Substitutions in a nanobody against the Citrus leprosis virus C OTU domain

The target was the OTU domain of the RNA replication protein from Citrus leprosis virus C: LTVIQVPGDGNCLYYCFVKACLYRGISVCDLKSRLRDSPYFLEVAKLARDAGEDEFLDSLERDGVYGNKFTLILISKTFNVNICVHLKGGRELITHFISNKGSRFIHLQLEHSHYSLLVPC

The binder started as this 118-residue nanobody: ELQLVESGGGLVQAGGSLTVSCAASGFKFSLVAMGWSRQAPGKERELVAYIYGEGTIYYEDTVKGRFTISRDNAKNTLYLQMNSLKPEDTAMYYCARESFRFGGFAYWGQGTQVTVSG

Here is the predicted structure of the unmutated complex.
Amino acid sequence: LTVIQVPGDGNCLYYCFVKACLYRGISVCDLKSRLRDSPYFLEVAKLARDAGEDEFLDSLERDGVYGNKFTLILISKTFNVNICVHLKGGRELITHFISNKGSRFIHLQLEHSHYSLLVPC
Amino acid sequence: ELQLVESGGGLVQAGGSLTVSCAASGFKFSLVAMGWSRQAPGKERELVAYIYGEGTIYYEDTVKGRFTISRDNAKNTLYLQMNSLKPEDTAMYYCARESFRFGGFAYWGQGTQVTVSG
């Protein structure tokens, strides 16, 4: 897999999905707006709250707030894609949602708080 | 309010066994990965085992085969069964919950001391 570089700010998770062309929109702001309007938004927000997570909503509303596991779940459900997260530097962590309608896999690398997009060689 | 309370530590002879427990509250325990770390005097804290909600388990090489991590989702409790204990296992043992942002683990408890003599 080859690493695609994205800006190293609080929006890196979202940049990966913009670069993966999951959504025709051209910006992180457009992607966040689409996610807030997702038919799965309330379901995933409840899941995050039940797990004790408190940054999920802030990340979707505010520029520069890092996305997290629940952001990835929402993206997976909204776009019917599977997501694999690879931890650089030791452990492999795989987070995905498998849809009956989707077979596409998006691969991300997570290293030192930074998400990058991984593409096939 | 999120709380992790470790217990079950104590003094044990080398070669012996001990189980430590972690009671969790303030979140839906079954939704998150949990783990155990330890810190010996003058050393950095190290993650020794973790267990995901779906049951996938990882062990640090130095404890593999001797330690068993488990969880009881009905009781919101995490366990670490430690067998064939060595003096090198002497440490404060901390319960940890996954950090959702960076794939790591976070800590809220005071820990429970395990001391292995011999």

The site on the target spanned helical residues such as A51, E55 and K69, strand residues such as V85, L87 and L110, and neighboring loops. Numbering is sequential along each chain, not an antibody scheme. All structures and outcomes here came from computation, not from an assay. Each mutant was compared with its parent sequence, the best design up to that point.

The first mutant carried A33Y in CDR1, G53P in CDR2, and S99D and G104R in CDR3. The starting binder had no reliable pose from which to read contacts. After these substitutions, predicted affinity was about level with the parent sequence, which was kept. The pose remained uncertain.

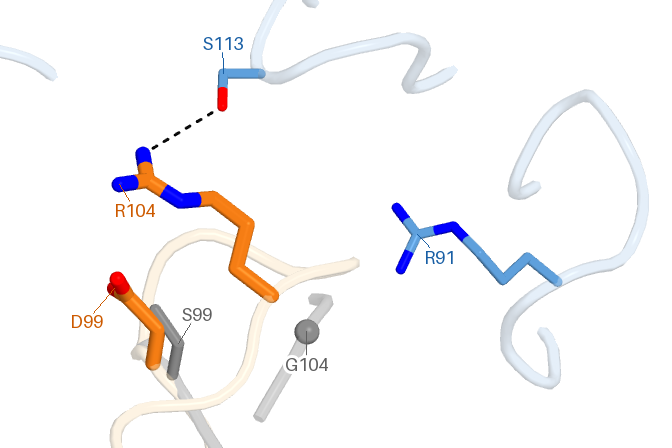
Binder G104R and S99D with target R91 and S113, with old side chains gray, new ones orange and target residues blue. Only one of the repeated predictions is pictured each time, with dashes for its possible hydrogen bonds; the description keeps to bonds found in a majority of the models.

The next mutant made L31V, Y52K, F102T and G104R across the same unplaced loops. It outperformed the parent sequence in predicted binding and replaced it. A pose emerged in which V31 packed against target A51, while R104 lay against target L87 and formed a salt bridge with E92. K52 grazed target H96, and T102 grazed the surface around target H112. G104R had not sufficed in the previous combination, so the other substitutions probably mattered.

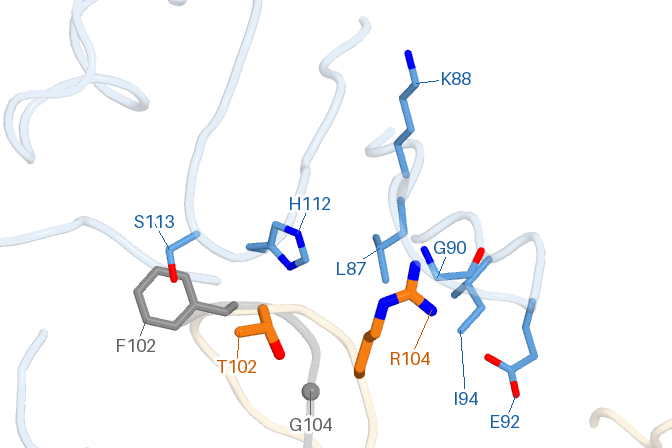
Binder F102T and G104R with target L87, E92, H112 and S113.

V32W and R101Y replaced a CDR1 valine resting on target A51 and a CDR3 arginine that paired with target E55 and lay against Y66 and S113. With both in place, modelled engagement was far worse than for the parent sequence. No dependable pose remained, perhaps because of the lost charge pair, crowding by tryptophan, or both.

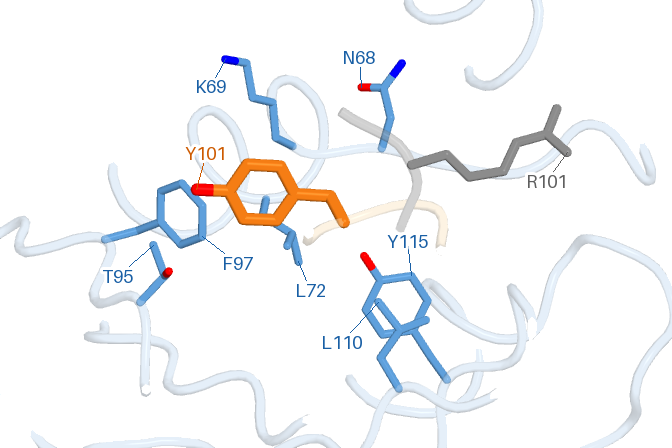
Binder R101Y with target N68, K69, L110 and Y115.

Another mutant combined F27D, V31W, F100Q and R101N. F27 had brushed target D50 to G52, V31 and R101 had met target A51 and E55, and F100 had nestled among target A51, E53, N68, K69 and F70. This variant was expected to bind far less tightly than the parent sequence. It could not be placed reliably, and making the well-packed position 100 polar was one plausible cause.

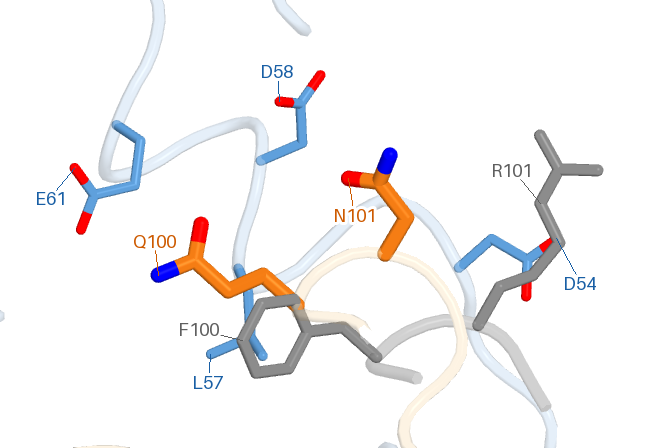
Binder R101N and F100Q with target D54, L57, D58 and E61, the old binder laid onto the new pose.

F100M, R101L, T102Y and G103H rewrote the middle of CDR3, including the arginine paired with target E55 and a glycine whose backbone hydrogen-bonded to target H96. Together they made predicted binding weaker. The pose was too uncertain to show why.

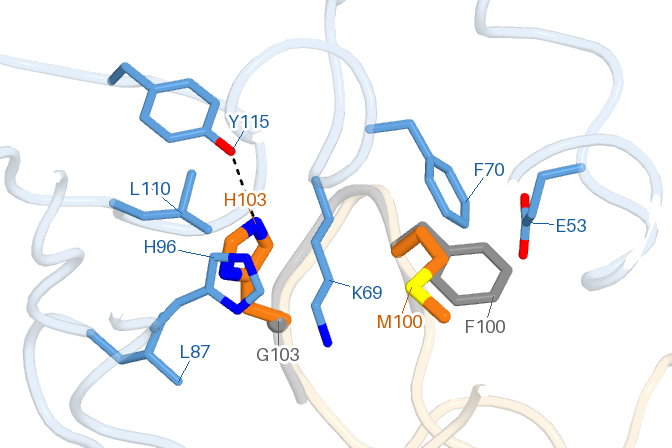
Binder F100M and G103H with target E53, K69, F70 and H96.

F27I, V32W, K52H and R97Y changed the valine on target A51 and three residues in light contact with target A51 or H96. Afterward, the binder showed a large computed loss in affinity and no clear pose. Both V32W mutants had now fared badly, suggesting limited room at that position.

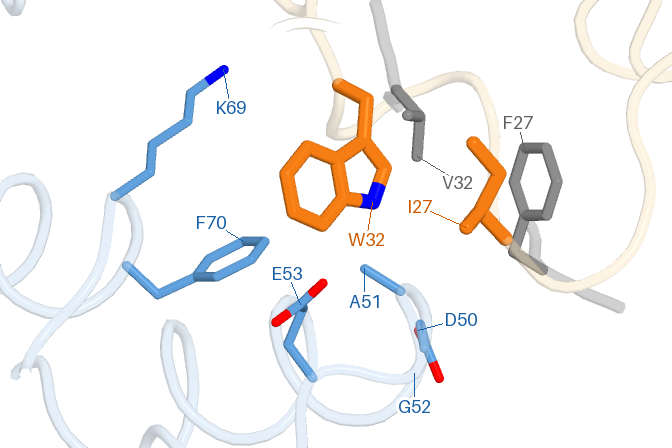
Binder V32W and F27I with target D50, A51, G52 and E53.

F27T, V31Y, E98D and R101M altered the CDR1 residues beside target A51 and the CDR3 salt bridges to target K69 and E55. This mutant fell far short of the parent sequence in predicted binding, and its placement was unresolved. Aspartate reaches less far than glutamate and methionine is uncharged, so both bridges may have suffered.

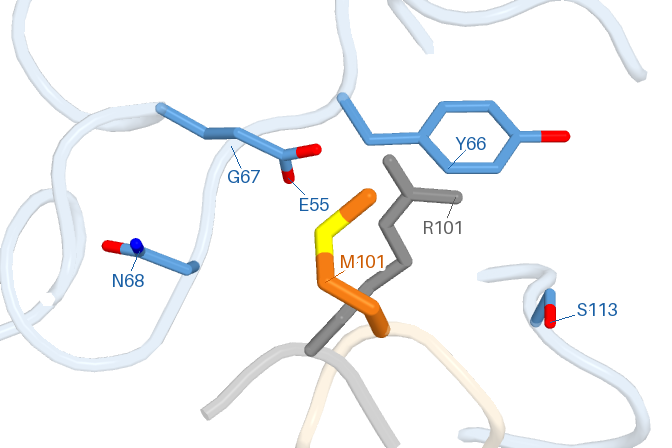
Binder R101M with target E55, Y66 and S113.

V31W, R101Y, T102M and R104Q replaced the valine on target A51, the threonine near target H112, and the arginines paired with target E55 and E92. With these in place, predicted engagement was far poorer. There was no trustworthy pose, but removing two positive charges opposite acidic residues was a likely cost.

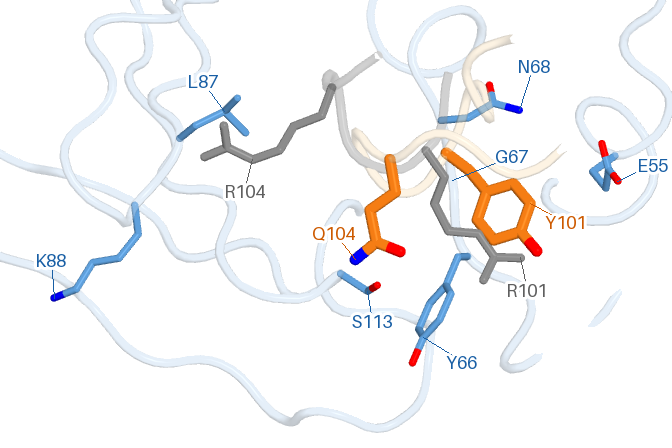
Binder R101Y and R104Q with target E55, Y66, L87 and K88.

F100L and G103L changed the phenylalanine beside target F70 and the glycine bonded to target H96. This variant was expected to bind far more tightly and became the parent sequence. L100 gave up target A51 but kept its other packing and a backbone hydrogen bond to target K69. L103 reached target K69, V85, T95, F97 and L110, and binder F27 settled onto target A51. Filling a largely hydrophobic patch that glycine left empty seemed the likeliest explanation, though neither substitution was tested alone.

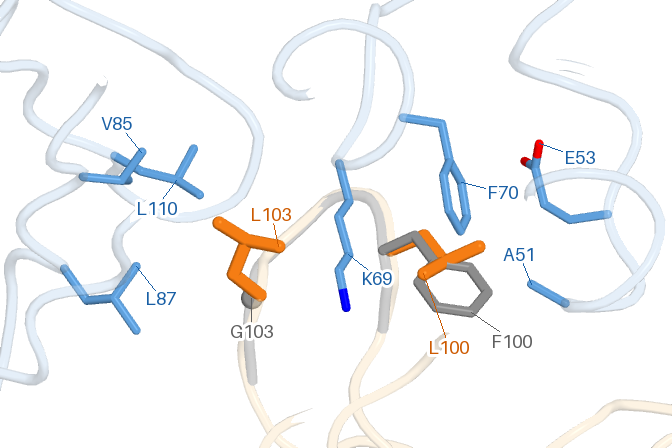
Binder F100L and G103L with target K69, F70, V85 and L110.

L100Q, R101L, T102M and L103V replaced both packed leucines, the partner of target E55, and a threonine now resting on target H112. They made modelled binding much weaker and left no reliable pose. Lost charge and reduced nonpolar contact could both have contributed.

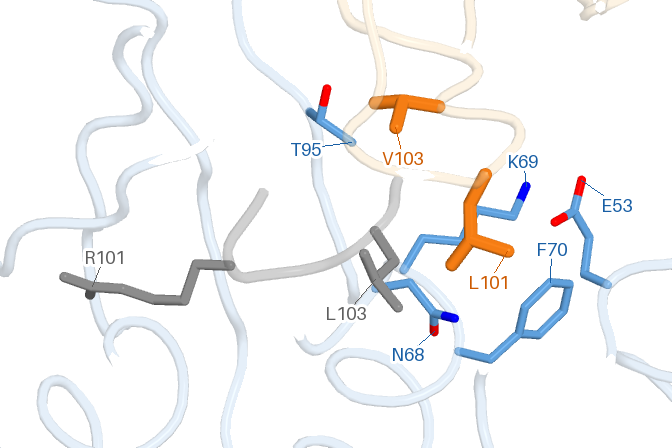
Binder R101L and L103V with target E53, N68, K69 and F70, the old binder laid onto the new pose.

G53P and I57L changed two CDR2 residues with no consistent target contact. After them, the binder showed a slight gain in predicted affinity, and both were carried forward. P53 just reached target K69, while L57 still made no lasting contact. Proline may have stiffened the loop, but the contacts explained little.

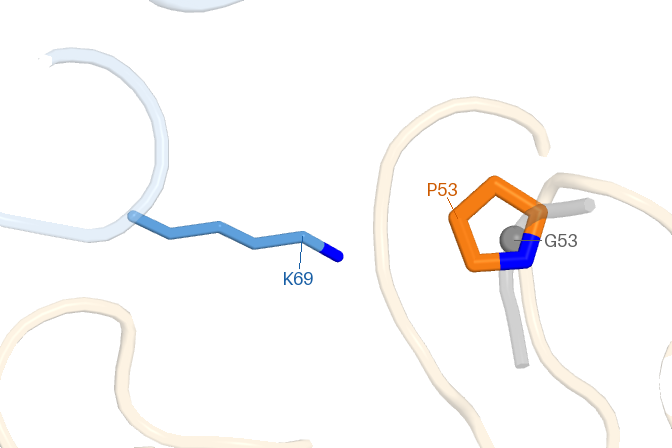
Binder G53P with target K69.

Next came A33Y, K52E, S99D and L103F. A33 had skimmed target K69, K52 had skimmed target T95 and H96, S99 had no regular partner, and L103 had occupied the hydrophobic patch. The mutant greatly underperformed the parent sequence in the prediction. Y33 packed against target K69 and H96 and F103 reached target L72, but E52 lost contact, and binder residues 100 to 102 lost packing on target N68, S113 and H112. The larger ring may have displaced CDR3.

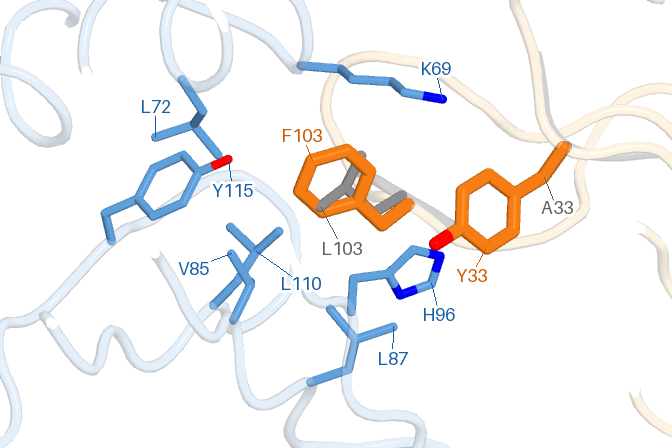
Binder L103F and A33Y with target K69, L72, V85 and H96.

F29I, A33D, L100G and L103F changed a noncontacting CDR1 residue, the alanine near target K69, and both packed CDR3 leucines. With these in place, the target was predicted to be engaged less well. D33 formed a salt bridge with target K69, and F103 again reached target L72. G100 kept the backbone bond but lost the side-chain packing, and R101 came off target Y66 and S113. Those losses probably outweighed the gains.

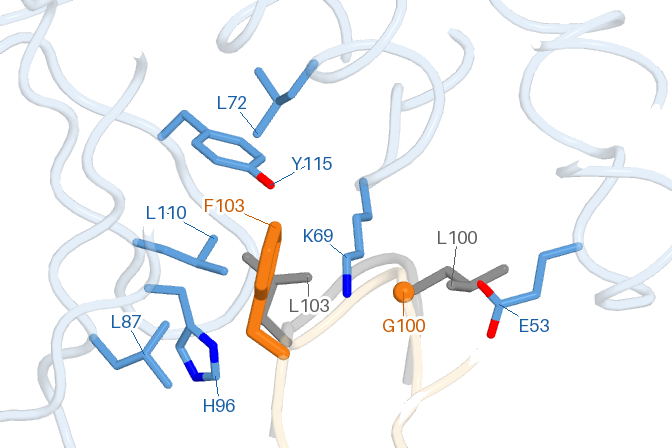
Binder L103F and L100G with target E53, K69, L72 and H96.

V31F and Y107R replaced a valine against target D50 and A51 and a CDR3 tyrosine without a stable contact. This variant was expected to bind far less tightly. F31 kept only target D50, and R107 found no partner. Binder F27 left target A51, and binder K28 lost its salt bridge to target D50, suggesting that bulk at position 31 dislodged CDR1.

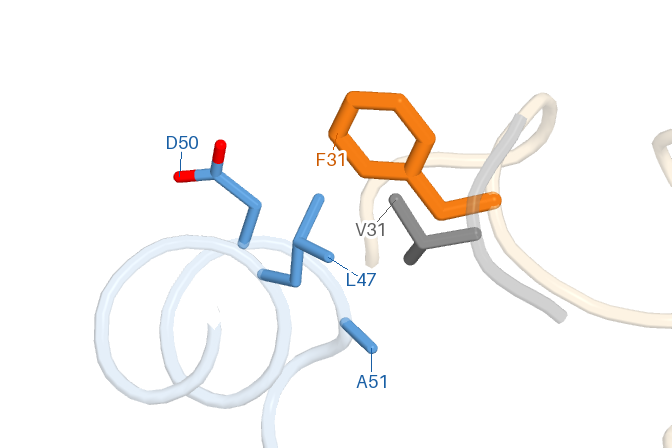
Binder V31F with target L47, D50 and A51.

In the mutant with F29I, A33Y, Y58G and A106Q, only the old A33 had touched the target, lightly, at K69. The set made predicted binding slightly stronger and entered the parent sequence. Y33 packed against target K69 and I94, while the other three made no lasting contact. Binder framework L47 gained target L93 and I94, and binder Y50 gained I94, although L103 lost target T95. The broader nonpolar contact may explain the gain.

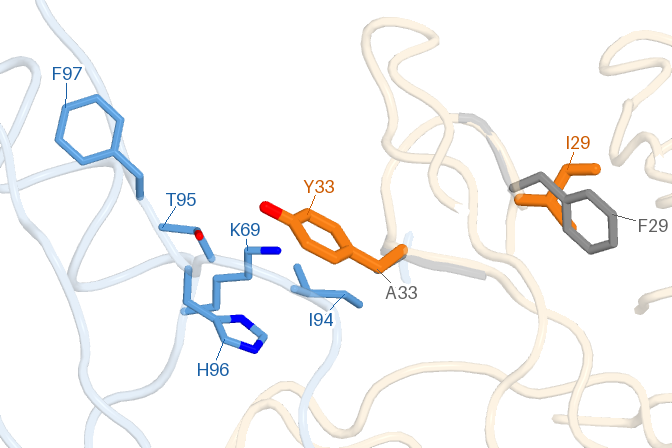
Binder A33Y and F29I with target K69, I94 and H96.

L100W and L103Y enlarged the leucines beside target F70 and V85, respectively. After this pair, computed affinity dropped sharply relative to the parent sequence. Both rings packed, and Y103 hydrogen-bonded to target Y115, but binder Y33, R97 and R101 lost contacts with target K69, A51 and S113, respectively. The rings probably fitted at their neighbors' expense.

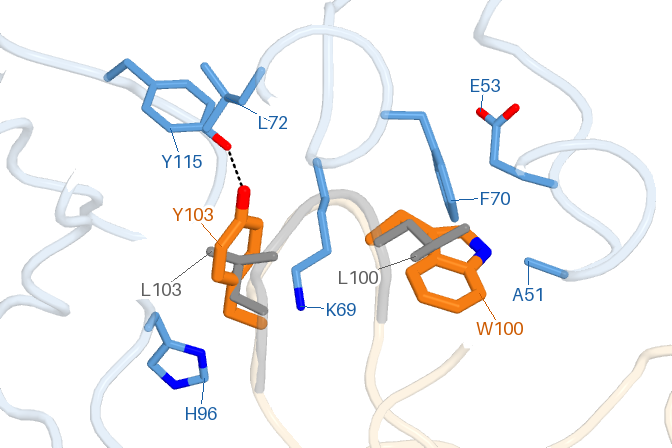
Binder L103Y and L100W with target A51, K69, F70 and Y115.

S30N and Y33D changed a noncontacting CDR1 serine and the tyrosine on target K69 and I94. This mutant roughly matched the parent sequence in predicted binding and was not adopted. N30 found no partner, and D33 formed a salt bridge with target K69. That bridge may have offset the packing lost by binder V32 and L47.

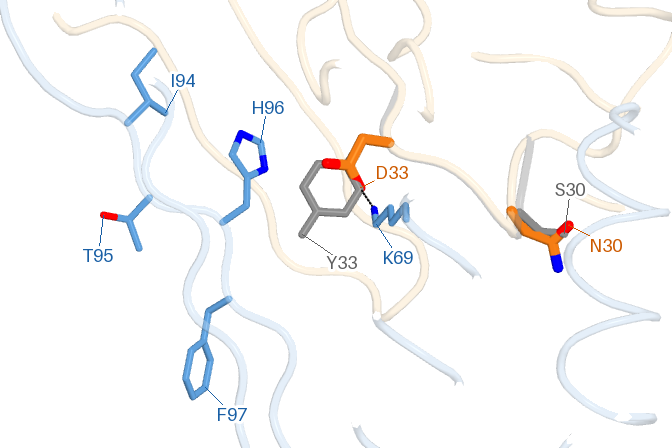
Binder Y33D and S30N with target K69, I94 and H96.

The best design carried F29I, L31V, A33Y, Y52K, G53P, I57L, Y58G, F100L, F102T, G103L, G104R and A106Q. It had a confidently modelled interface and was predicted to bind far better than the start: ELQLVESGGGLVQAGGSLTVSCAASGFKISVVYMGWSRQAPGKERELVAYIKPEGTLGYEDTVKGRFTISRDNAKNTLYLQMNSLKPEDTAMYYCARESLRTLRFQYWGQGTQVTVSG

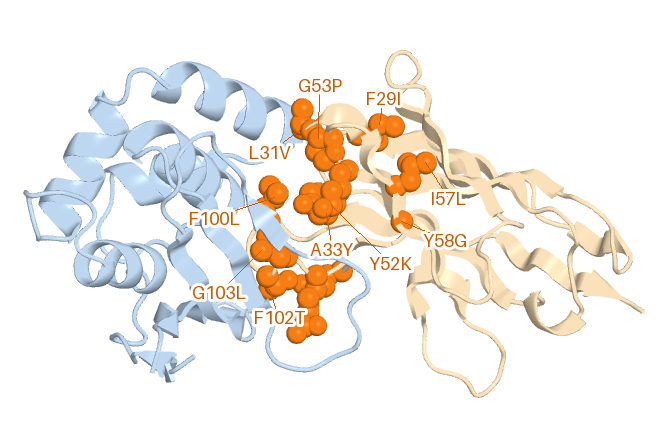
The whole final complex, with the target pale blue, the binder pale orange and side chains that differ from the start as orange spheres.

The predictions favored an interface centered on CDR3, with L100 against target N68 to F70 and L103 on target V85, L87 and L110. Around these, they favored E98 paired with target K69, R101 paired with target E55, and R104 against target L87 and the K88 backbone. In CDR1, valines at 31 and 32 suited target A51, and K28 paired with target D50. Binder position 33 accepted either aspartate facing target K69 or tyrosine, which joined binder L47, Y50 and F105 on target I94. The predictions disfavored mutants with aromatics at binder positions 31, 32 or 103, glutamine or glycine at 100, or any replacement of R101, although each of those changes came alongside others.